# Designing a nanobody against ribonuclease P protein component 3

The starting design is a nanobody of 116 residues, modelled against a patch of helices, loops and strands on ribonuclease P protein component 3 from Natronomonas pharaonis. All structures and outcomes here are computed predictions, untested by experiment.

Target sequence: MYEGVHAHPDGNATVARFAETAASRGYDGIVVRNHGDAQTDYDADAVAAEYGVEVVSGIEIRTDDTAQASGLVGNYRSKRDIVCVHGGELNRFAVEEPKVDVLAHPMRDGDVNHVLAKAAAENGVHFEFNFGRVLRADGGKRVQAIQGLRKLRELVDQYDAPYVVSADPESHLELRSSRDLAAVGETVGFDREAITDGLAAWADIVERNRRRRSAAVVEPGVRIERADGETDDSRE

Starting nanobody: QLQLVESGGGLVQAGGSLRLSCTASGSVNGMGWFRQGPGKEREFVAYILGALGSKYYADSVKGRFTISRDNAKNTLYLQMNSLKSEDTAVYYCAAHGLGGTTDKVWGKGTRVTVSS

Backbone model:
Amino acid sequence: MYEGVHAHPDGNATVARFAETAASRGYDGIVVRNHGDAQTDYDADAVAAEYGVEVVSGIEIRTDDTAQASGLVGNYRSKRDIVCVHGGELNRFAVEEPKVDVLAHPMRDGDVNHVLAKAAAENGVHFEFNFGRVLRADGGKRVQAIQGLRKLRELVDQYDAPYVVSADPESHLELRSSRDLAAVGETVGFDREAITDGLAAWADIVERNRRRRSAAVVEPGVRIERADGETDDSRE
Amino acid sequence: QLQLVESGGGLVQAGGSLRLSCTASGSVNGMGWFRQGPGKEREFVAYILGALGSKYYADSVKGRFTISRDNAKNTLYLQMNSLKSEDTAVYYCAAHGLGGTTDKVWGKGTRVTVSS
Repeated sequence: MYEGVHAHPDGNATVARFAETAASRGYDGIVVRNHGDAQTDYDADAVAAEYGVEVVSGIEIRTDDTAQASGLVGNYRSKRDIVCVHGGELNRFAVEEPKVDVLAHPMRDGDVNHVLAKAAAENGVHFEFNFGRVLRADGGKRVQAIQGLRKLRELVDQYDAPYVVSADPESHLELRSSRDLAAVGETVGFDREAITDGLAAWADIVERNRRRRSAAVVEPGVRIERADGETDDSRE
Repeated sequence: QLQLVESGGGLVQAGGSLRLSCTASGSVNGMGWFRQGPGKEREFVAYILGALGSKYYADSVKGRFTISRDNAKNTLYLQMNSLKSEDTAVYYCAAHGLGGTTDKVWGKGTRVTVSS
């Protein structure tokens, strides 16, 4: 099970602090999915070896228009294990673009209907069930977050759309164990298994994308050696 | 409890090759190699991690060292090619046990000396 994080400067903790806490909470990995305008430097290999958790390269694309978003998705597809799009105005773009892995928090500043849910299922674009506002907001904002998650769950169930789950921690202190997050999900109306499946889905995306990248760099007729082509970024 | 036993260290000429082995007495989430050269701090070399079998390398060894694991033998290997005098160190096997701990278990180490 993996958790998606925004590290400093996009959040309030370093990659190393998130990795250490994720390990102590029983996670197998973290996905560093900083917004494209707040990226961070880190030694993923050293951090992973120190704490015994995978540190996955990611990005959350946030732009003002779809042409810019399309260019950034294309640019980062080969440079990151996971490509996310910041949900809201970009919802339709994201679900119609098969190069996008995750549409982050689509109900926060936007909406999803049956057309978008069907497109996500057809293109293999995962909706994120983001519990950040459920965990941190009060009053009307929390109620709206719960309502949005319930609407999205109904659409995901109806169209068998793929999904991930995140507590959306702002720091390592807010990184929840899968057991705790599953309990939160139950209060919203999720099965506990749906939450743990959504935390596991991050790893499935990583495995898929690494296989695709490995196949793209193998020379014709030679599957075990790479002569001089593209860089092999497979960690397997 | 969990025990790690290294082997394969020795003296080798610069440009040569050496293969290190590490056998674990029980199940592990991840295993890898660290090294400590004369007068230096212990540093990460290579690591292979659990569920995805992901392989991690220090920049100083990328393209020269290859880590692999034989799960049936519970044994980790480090193939070291194009050895340099800077690779002279005691090489330690380390592992993370099951259960999500951040603590590593360490082997006793095996000495590698690269002569010029």

Residues are numbered sequentially along each chain, without an antibody numbering scheme.

The binder's Phe34, Phe44, Tyr47 and Tyr56 lie against the target helix bearing Asp45, Ala46, Ala48 and Ala49. Binder Asn29, His96 and Lys104 gather where that helix ends, at target Glu50, Tyr51 and Gly52. To one side, binder Leu49 covers target Gly52 to Glu54, while binder Leu52 and Ser54 reach the target helix carrying Val206 and Arg210. To the other, binder Thr102 meets target Glu20 and Tyr51.

Each variant is made from the running best, initially this design, and compared with it. Replacements are always in the binder.

## Variant 1: His96→Leu

Binder His96 hydrogen-bonds to the backbone of target Glu50 and Gly52 and rests against Tyr51 and Gly52. For His96→Leu, the model expects binding to fall sharply.

The nanobody can no longer be placed with confidence. A leucine side chain cannot form hydrogen bonds, so it probably leaves the target's polar backbone groups without a partner.

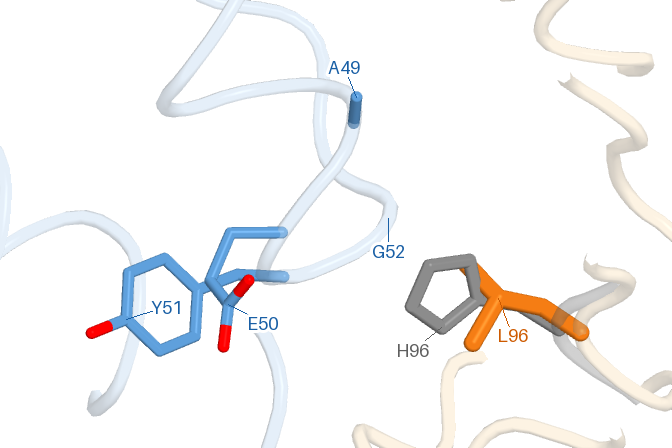
His96→Leu beside target Ala49 to Gly52, with the old side chain in gray, the new one in orange and target residues in blue. Throughout, dashed lines are the polar contacts of just the one model drawn; some don't hold up in repeat predictions, and the text doesn't count them.

## Variant 2: His96→Trp

The same histidine, bonded to the backbone at the end of the target helix, becomes a larger aromatic residue. Following His96→Trp, this binder is predicted to bind the target much more weakly.

Again no reliable binding arrangement emerges. Tryptophan has a ring NH, but its size and geometry may keep that donor from reaching the same place.

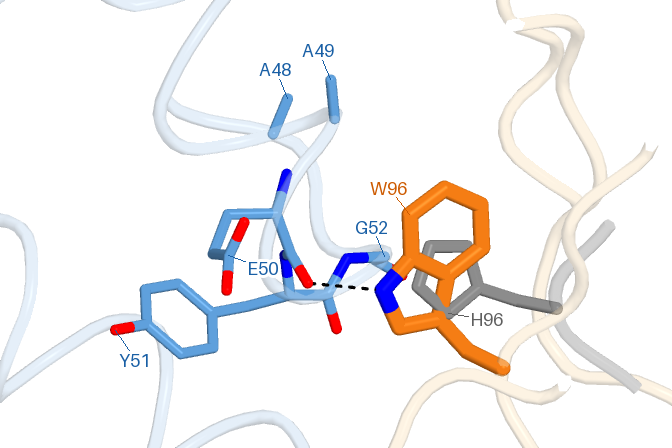
His96→Trp with target Ala48 to Gly52.

## Variant 3: Tyr56→Lys

Binder Tyr56 lies against target Asp45 and Ala48. For the binder carrying Tyr56→Lys, the modelled association is strongly disfavored relative to the running best.

The model finds no convincing placement. Although lysine might seem a natural partner for aspartate, this helix face appears to need the broad surface of a ring more than a complementary charge.

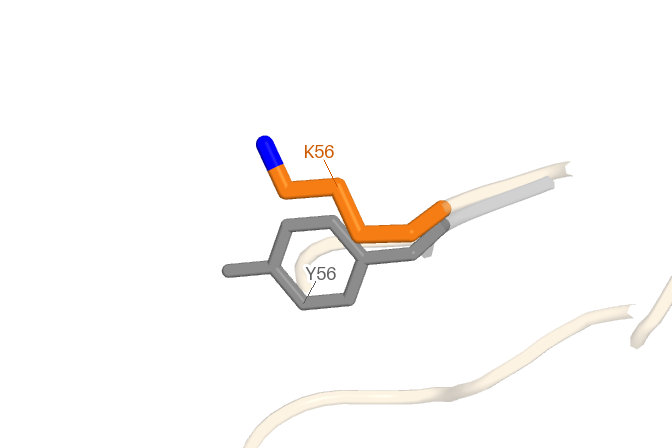
Tyr56→Lys, with the old binder laid onto the new pose and no target residue near enough to draw.

## Variant 4: Ala51→Leu/Ser54→Thr/Thr102→Pro/Asp103→Tyr

Binder Ala51 and Asp103 have no stable contacts, Ser54 hydrogen-bonds to target Glu54 and Arg210, and Thr102 touches target Glu20 and Tyr51. For these replacements together, the model expects binding to hold.

Leu51 reaches target Tyr2 and Asp28, and Thr54 keeps the serine's hydrogen bonds. Pro102 adds target Ser24, and Tyr103 hydrogen-bonds to target Glu20. The extra contacts bring no net gain, and the starting design remains the running best.

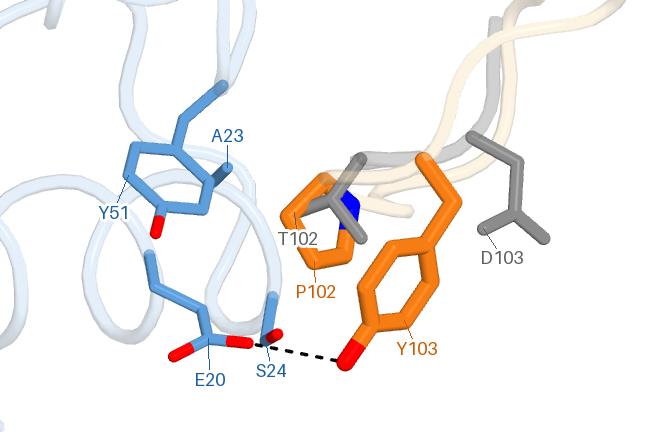
Thr102→Pro/Asp103→Tyr with target Glu20, Ala23, Ser24 and Tyr51.

## Variant 5: Gly100→Pro

Binder Gly100 only grazes target Ala23 and Ser24. Following Gly100→Pro, this binder is predicted to bind more strongly.

Proline also brushes target Arg25 and Gly26, but all its contacts are faint. A plausible explanation is that removing a flexible glycine lowers the cost of ordering the loop. This variant becomes the running best.

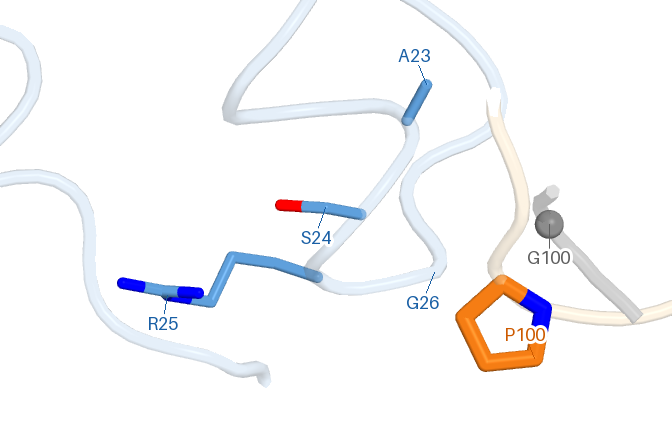
Gly100→Pro with target Ala23 to Gly26.

## Variant 6: Thr102→Pro

Binder Thr102, which sits against target Glu20 and Tyr51, is now replaced alone. With Thr102→Pro, the computed association is disfavored relative to the running best.

Pro102 merely skims target Glu50, and binder Leu52 loses target Glu207. Proline kept the threonine's contacts in variant 4, so its fit seems to depend on the surrounding sequence. Thr102 stays.

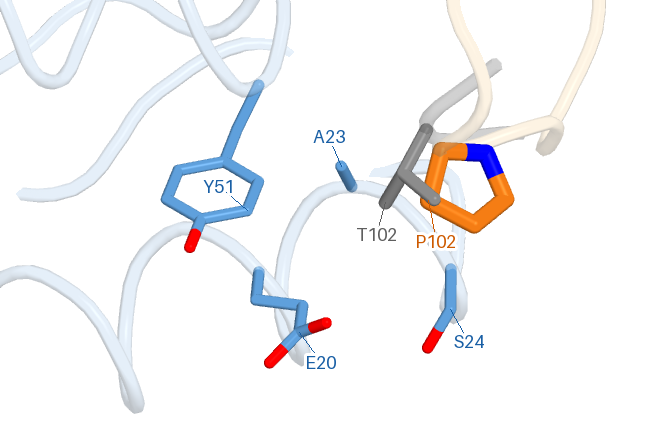
Thr102→Pro with target Glu20, Ala23, Ser24 and Tyr51.

## Variant 7: Asn29→Arg

Binder Asn29 bonds to the backbone of target Gly52 in the starting design but has no persistent contact in the running best. For Asn29→Arg, the model expects binding to rise.

Arg29 hydrogen-bonds to the backbone of target Tyr51 and Gly52. Its reach and positive charge probably suit the carbonyl oxygens exposed at the C-terminal end of a helix. Arg29 is carried forward with Pro100.

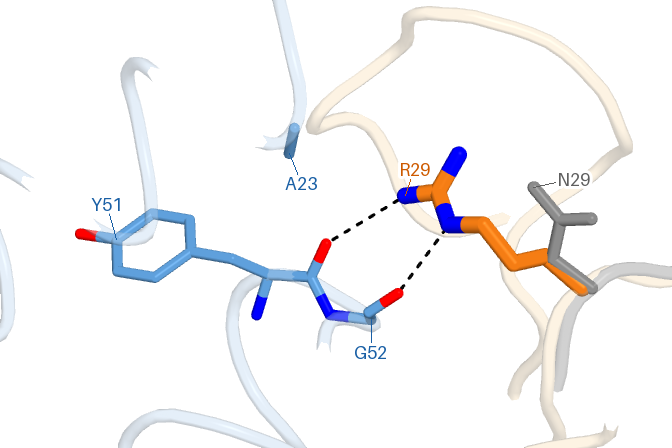
Asn29→Arg with target Ala23, Tyr51 and Gly52.

## Variant 8: Arg29→Lys

The new arginine, bonded to target Tyr51 and Gly52, is exchanged for another long cation. Following Arg29→Lys, this binder is expected to bind about as strongly as before.

Lys29 leans on target Gly52 without those hydrogen bonds, while other binder residues gain polar contacts with target Gly229, Asp233 and Glu236. Length and charge may suffice, or the distant contacts may compensate. Arg29 is kept.

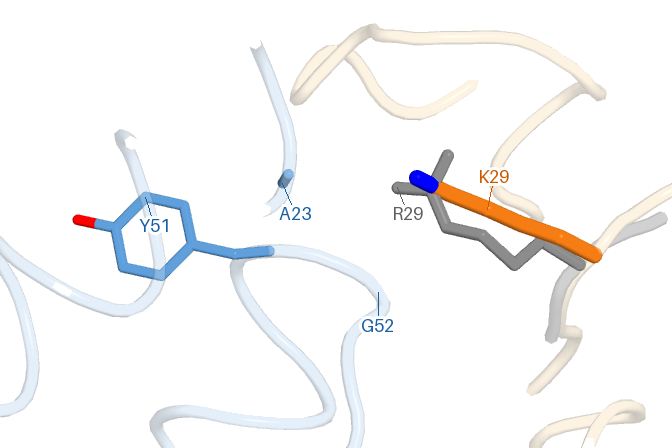
Arg29→Lys with target Ala23, Tyr51 and Gly52.

## Variant 9: Thr101→Leu

Binder Thr101 makes glancing contact with target Ala23 and Tyr51. For the binder carrying Thr101→Leu, the predicted association is disfavored relative to the running best.

Leucine only brushes target Ala23. Binder Thr102 gains that residue, but Pro100 loses target Ser24, and Leu52 loses target Glu54 and Val206. The larger side chain may shift the binder without finding a pocket of its own.

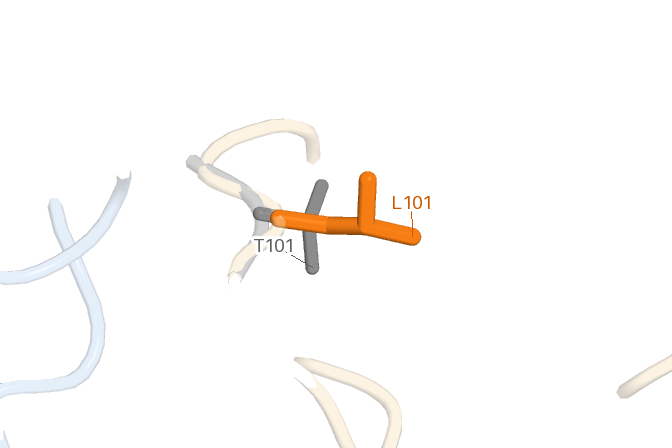
Thr101→Leu, with no target residue close enough to draw.

## Variant 10: Pro100→Ser

In the running best, binder Pro100 rests on target Ser24. For Pro100→Ser, the model expects binding to hold.

Serine hydrogen-bonds to the backbone of target Gly26, while binder Leu52 loses target Glu54 and Val206. A polar contact may make up for the lost rigidity and packing. Pro100 stays.

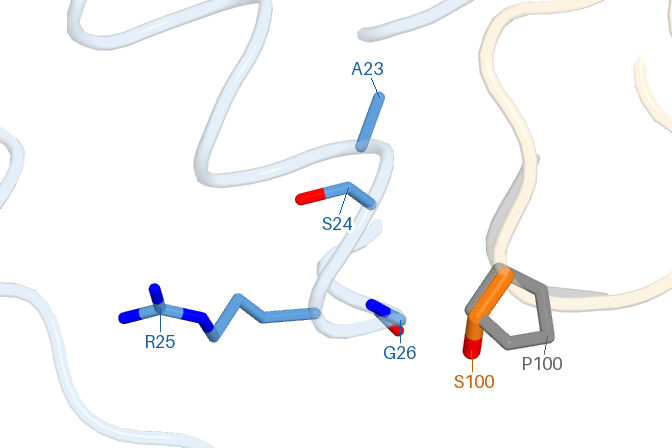
Pro100→Ser with target Ala23 to Gly26.

## Variant 11: His96→Met

Binder His96 now bonds to the backbone of target Glu50 and lies against Tyr51 and Gly52. Following His96→Met, this binder is predicted to bind far more weakly.

No dependable complex is obtained. Methionine is flexible yet fares like leucine and tryptophan, which suggests that the site needs histidine's compact shape and well-placed polar atoms.

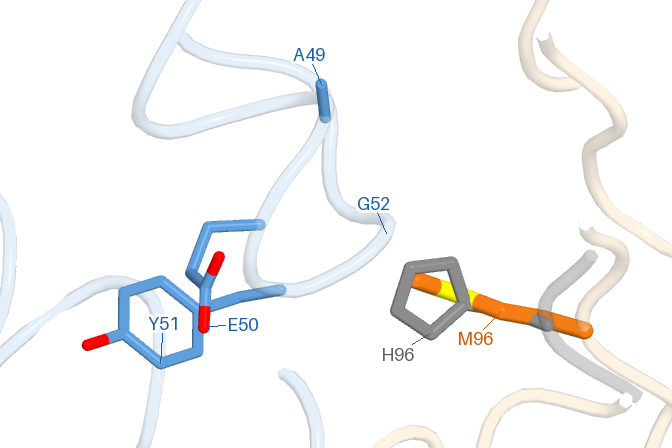
His96→Met with target Ala49 to Gly52.

## Variant 12: Ala51→Leu/Ser54→Thr/Thr102→Pro/Asp103→Glu

Binder Ser54 bonds to target Glu54 and Arg210, Thr102 meets target Glu20 and Tyr51, and binder Ala51 and Asp103 lack regular partners. With this combination, the modelled association is on par with the running best.

Leu51, Thr54 and Pro102 find the same partners as in variant 4, and Glu103 finds none. Gains elsewhere, including a backbone bond from binder Thr101 to target Ala23, may be offset by losses at target Glu54 and Ser24. The set is not adopted.

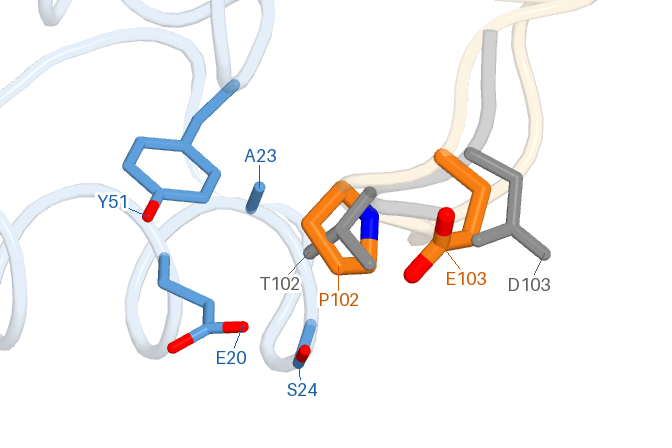
Thr102→Pro/Asp103→Glu with target Glu20, Ala23, Ser24 and Tyr51.

## Variant 13: Thr102→Tyr

An aromatic ring replaces the small binder side chain that touches target Glu20 and Tyr51. For Thr102→Tyr, the model expects binding to fall.

Tyr102 keeps both partners and adds target Ser24. Across the interface, however, binder Ser54 loses target Arg210 and Leu52 loses target Glu54 and Val206, as their loop forms backbone bonds with target Val222 and Arg223. The ring's bulk may push the nanobody into a less favorable position.

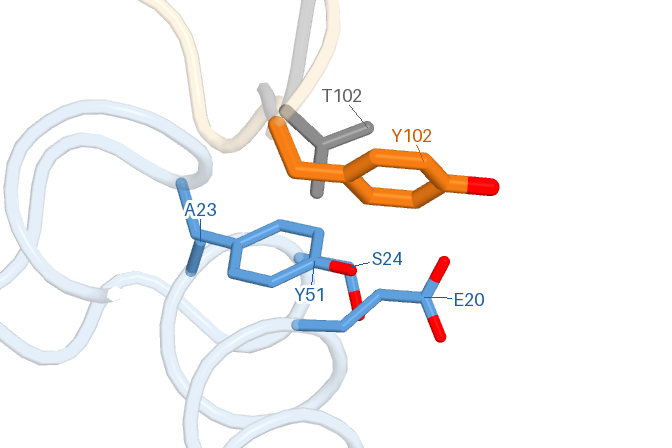
Thr102→Tyr with target Glu20, Ala23, Ser24 and Tyr51.

## Variant 14: Leu52→Val

Binder Leu52 lies against target Glu54, Val206 and Glu207. Following Leu52→Val, this binder is predicted to bind about as strongly as before.

The shorter valine makes no lasting contact, and binder Ser54 loses its bond to target Arg210. These contacts apparently contribute little, so their loss alone is unlikely to explain variants 9 and 13. Leu52 is retained.

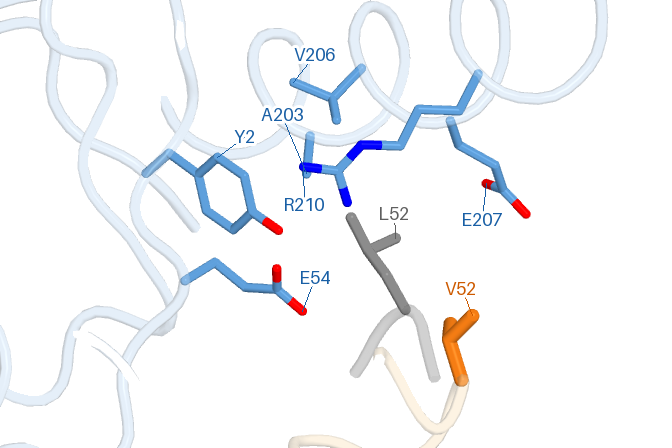
Leu52→Val with target residues including Glu54, Val206, Glu207 and Arg210.

## Variant 15: Val28→Thr/Ser54→Thr/Thr101→Ser/Thr102→Pro

Binder Val28 has no consistent contact, and Ser54 bonds to target Glu54 and Arg210. Binder Thr101 grazes target Ala23 and Tyr51, while Thr102 rests on target Glu20 and Tyr51. For the binder carrying these replacements, the computed association is on par with the running best.

Thr28 remains unengaged, Thr54 keeps only the bond to target Glu54, Ser101 pairs backbone to backbone with target Ala23, and Pro102 adds target Ser24. Binder Leu52 and Pro100 lose some packing. Gains and losses may cancel, and the running best is unchanged.

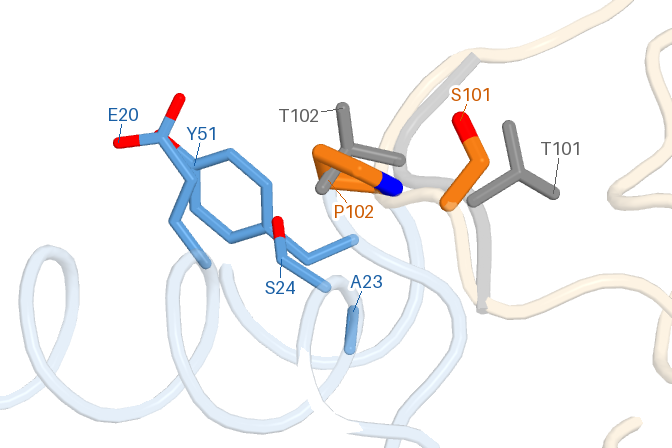
Thr101→Ser/Thr102→Pro with target Glu20, Ala23, Ser24 and Tyr51.

## Variant 16: Gly50→Leu/Ala51→Leu/Ser54→Thr/Thr101→Ser

Binder Gly50 and Ala51 have no stable partners, Ser54 bonds to target Glu54 and Arg210, and Thr101 skims target Ala23 and Tyr51. For this combination, the model expects binding to rise.

Leu51 meets target Asp28, whereas Leu50 finds no partner. Thr54 keeps both hydrogen bonds and also presses against target Glu54, and Ser101 bonds backbone to backbone with target Ala23. Closer packing and better-seated loops may both help, but no single replacement can be credited. All four are carried forward.

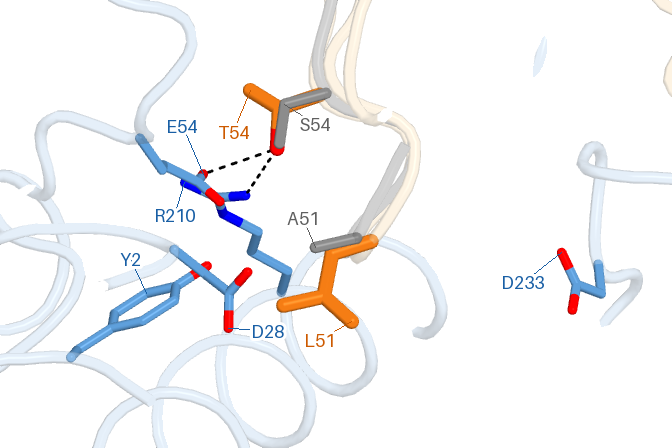
Ala51→Leu/Ser54→Thr with target Tyr2, Asp28, Glu54, Arg210 and Asp233.

## Variant 17: Pro100→Trp

Binder Pro100 now lightly touches target Ala23 to Gly26. Following Pro100→Trp, this binder is expected to bind more weakly.

Tryptophan lies on target Ser24 and Gly26, and contacts appear elsewhere with target Arg226 and Glu236. Binder Ser101 loses its bond to target Ala23, and Leu52 loses target Glu207. The large ring may be hard to accommodate without displacing the loop.

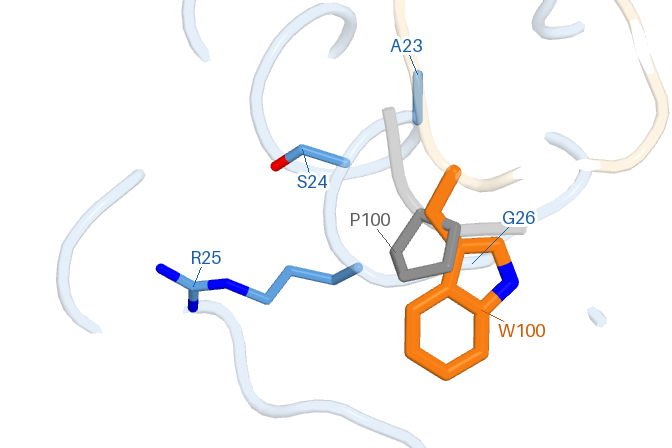
Pro100→Trp with target Ala23 to Gly26.

## Variant 18: Pro100→Asn

The same proline, brushing target Ala23 to Gly26, becomes a modest polar residue. With Pro100→Asn, the predicted association is on par with the running best.

Asn100 sits against target Ser24 and bonds to its backbone. This, with new contacts to target Arg235, may balance losses at binder Ser101, Thr102 and Lys104. The bond to target Ala23 disappears here too, so its loss alone seems not to explain the tryptophan result. Pro100 is kept.

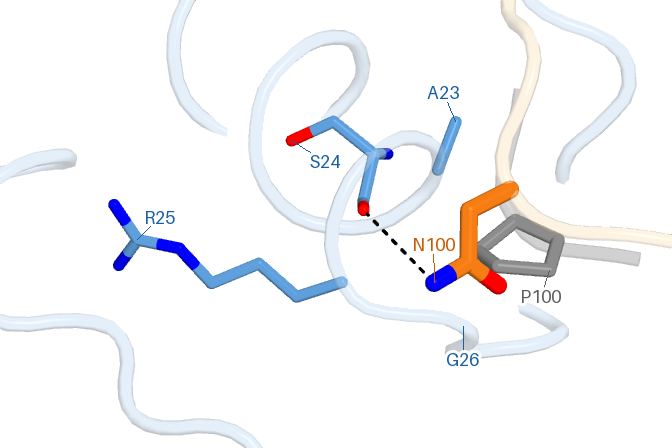
Pro100→Asn with target Ala23 to Gly26.

## Variant 19: Leu49→Ile

Binder Leu49 covers target Gly52, Val53 and Glu54. For Leu49→Ile, the model expects binding to hold.

Isoleucine covers the same residues, although several contacts shift elsewhere. The patch appears to accept either branching pattern in a hydrophobic side chain of this size. Leu49 stays.

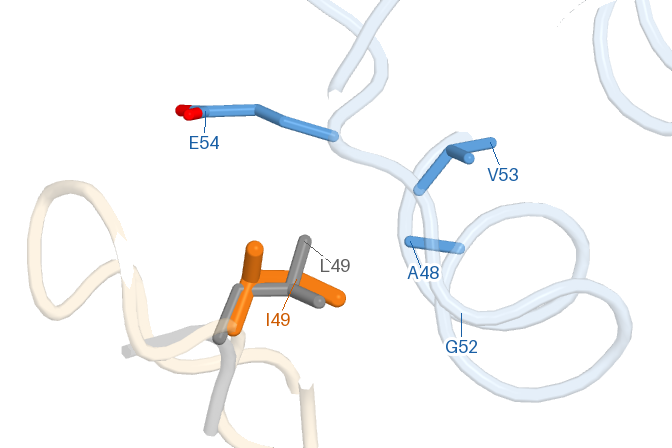
Leu49→Ile with target Ala48, Gly52, Val53 and Glu54.

## The final design

The overall best is variant 16, which carries Asn29→Arg/Gly50→Leu/Ala51→Leu/Ser54→Thr/Gly100→Pro/Thr101→Ser. Its interface is modelled with confidence, and its predicted binding is far better than that of the starting design.

Final nanobody: QLQLVESGGGLVQAGGSLRLSCTASGSVRGMGWFRQGPGKEREFVAYILLLLGTKYYADSVKGRFTISRDNAKNTLYLQMNSLKSEDTAVYYCAAHGLGPSTDKVWGKGTRVTVSS

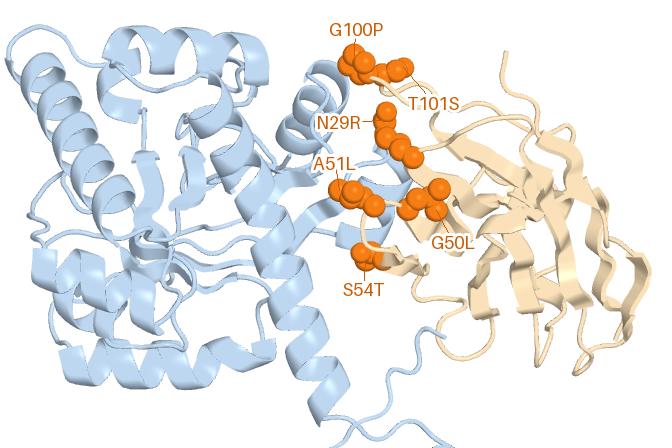
The final complex, with the target in pale blue, the binder in pale orange and side chains that differ from the start as orange spheres.

## What this target wants from a binder

The predictions favor polar partners for the target backbone from Glu50 to Gly52: histidine at binder position 96 and a long cation, arginine or lysine, at 29. Along the adjoining helix they favor keeping binder Tyr56, with leucine or isoleucine nearby at 49. Binder Phe34, Phe44 and Tyr47 also cover this helix, and Lys104 forms a salt bridge with target Glu50, but no variant tests their importance.

Near target Ala23 to Gly26, modest side chains are preferred: proline, serine or asparagine at binder position 100, serine or threonine at 101, and threonine at 102, where proline is tolerated only alongside other replacements. Binder Leu50, Leu51, Thr54 and Ser101 are favored as a group, while position 52 accepts leucine or valine.

The predictions argue most strongly against leucine, methionine or tryptophan at binder position 96 and lysine at 56. They also discourage bulky residues at 100 to 102, even when these add contacts.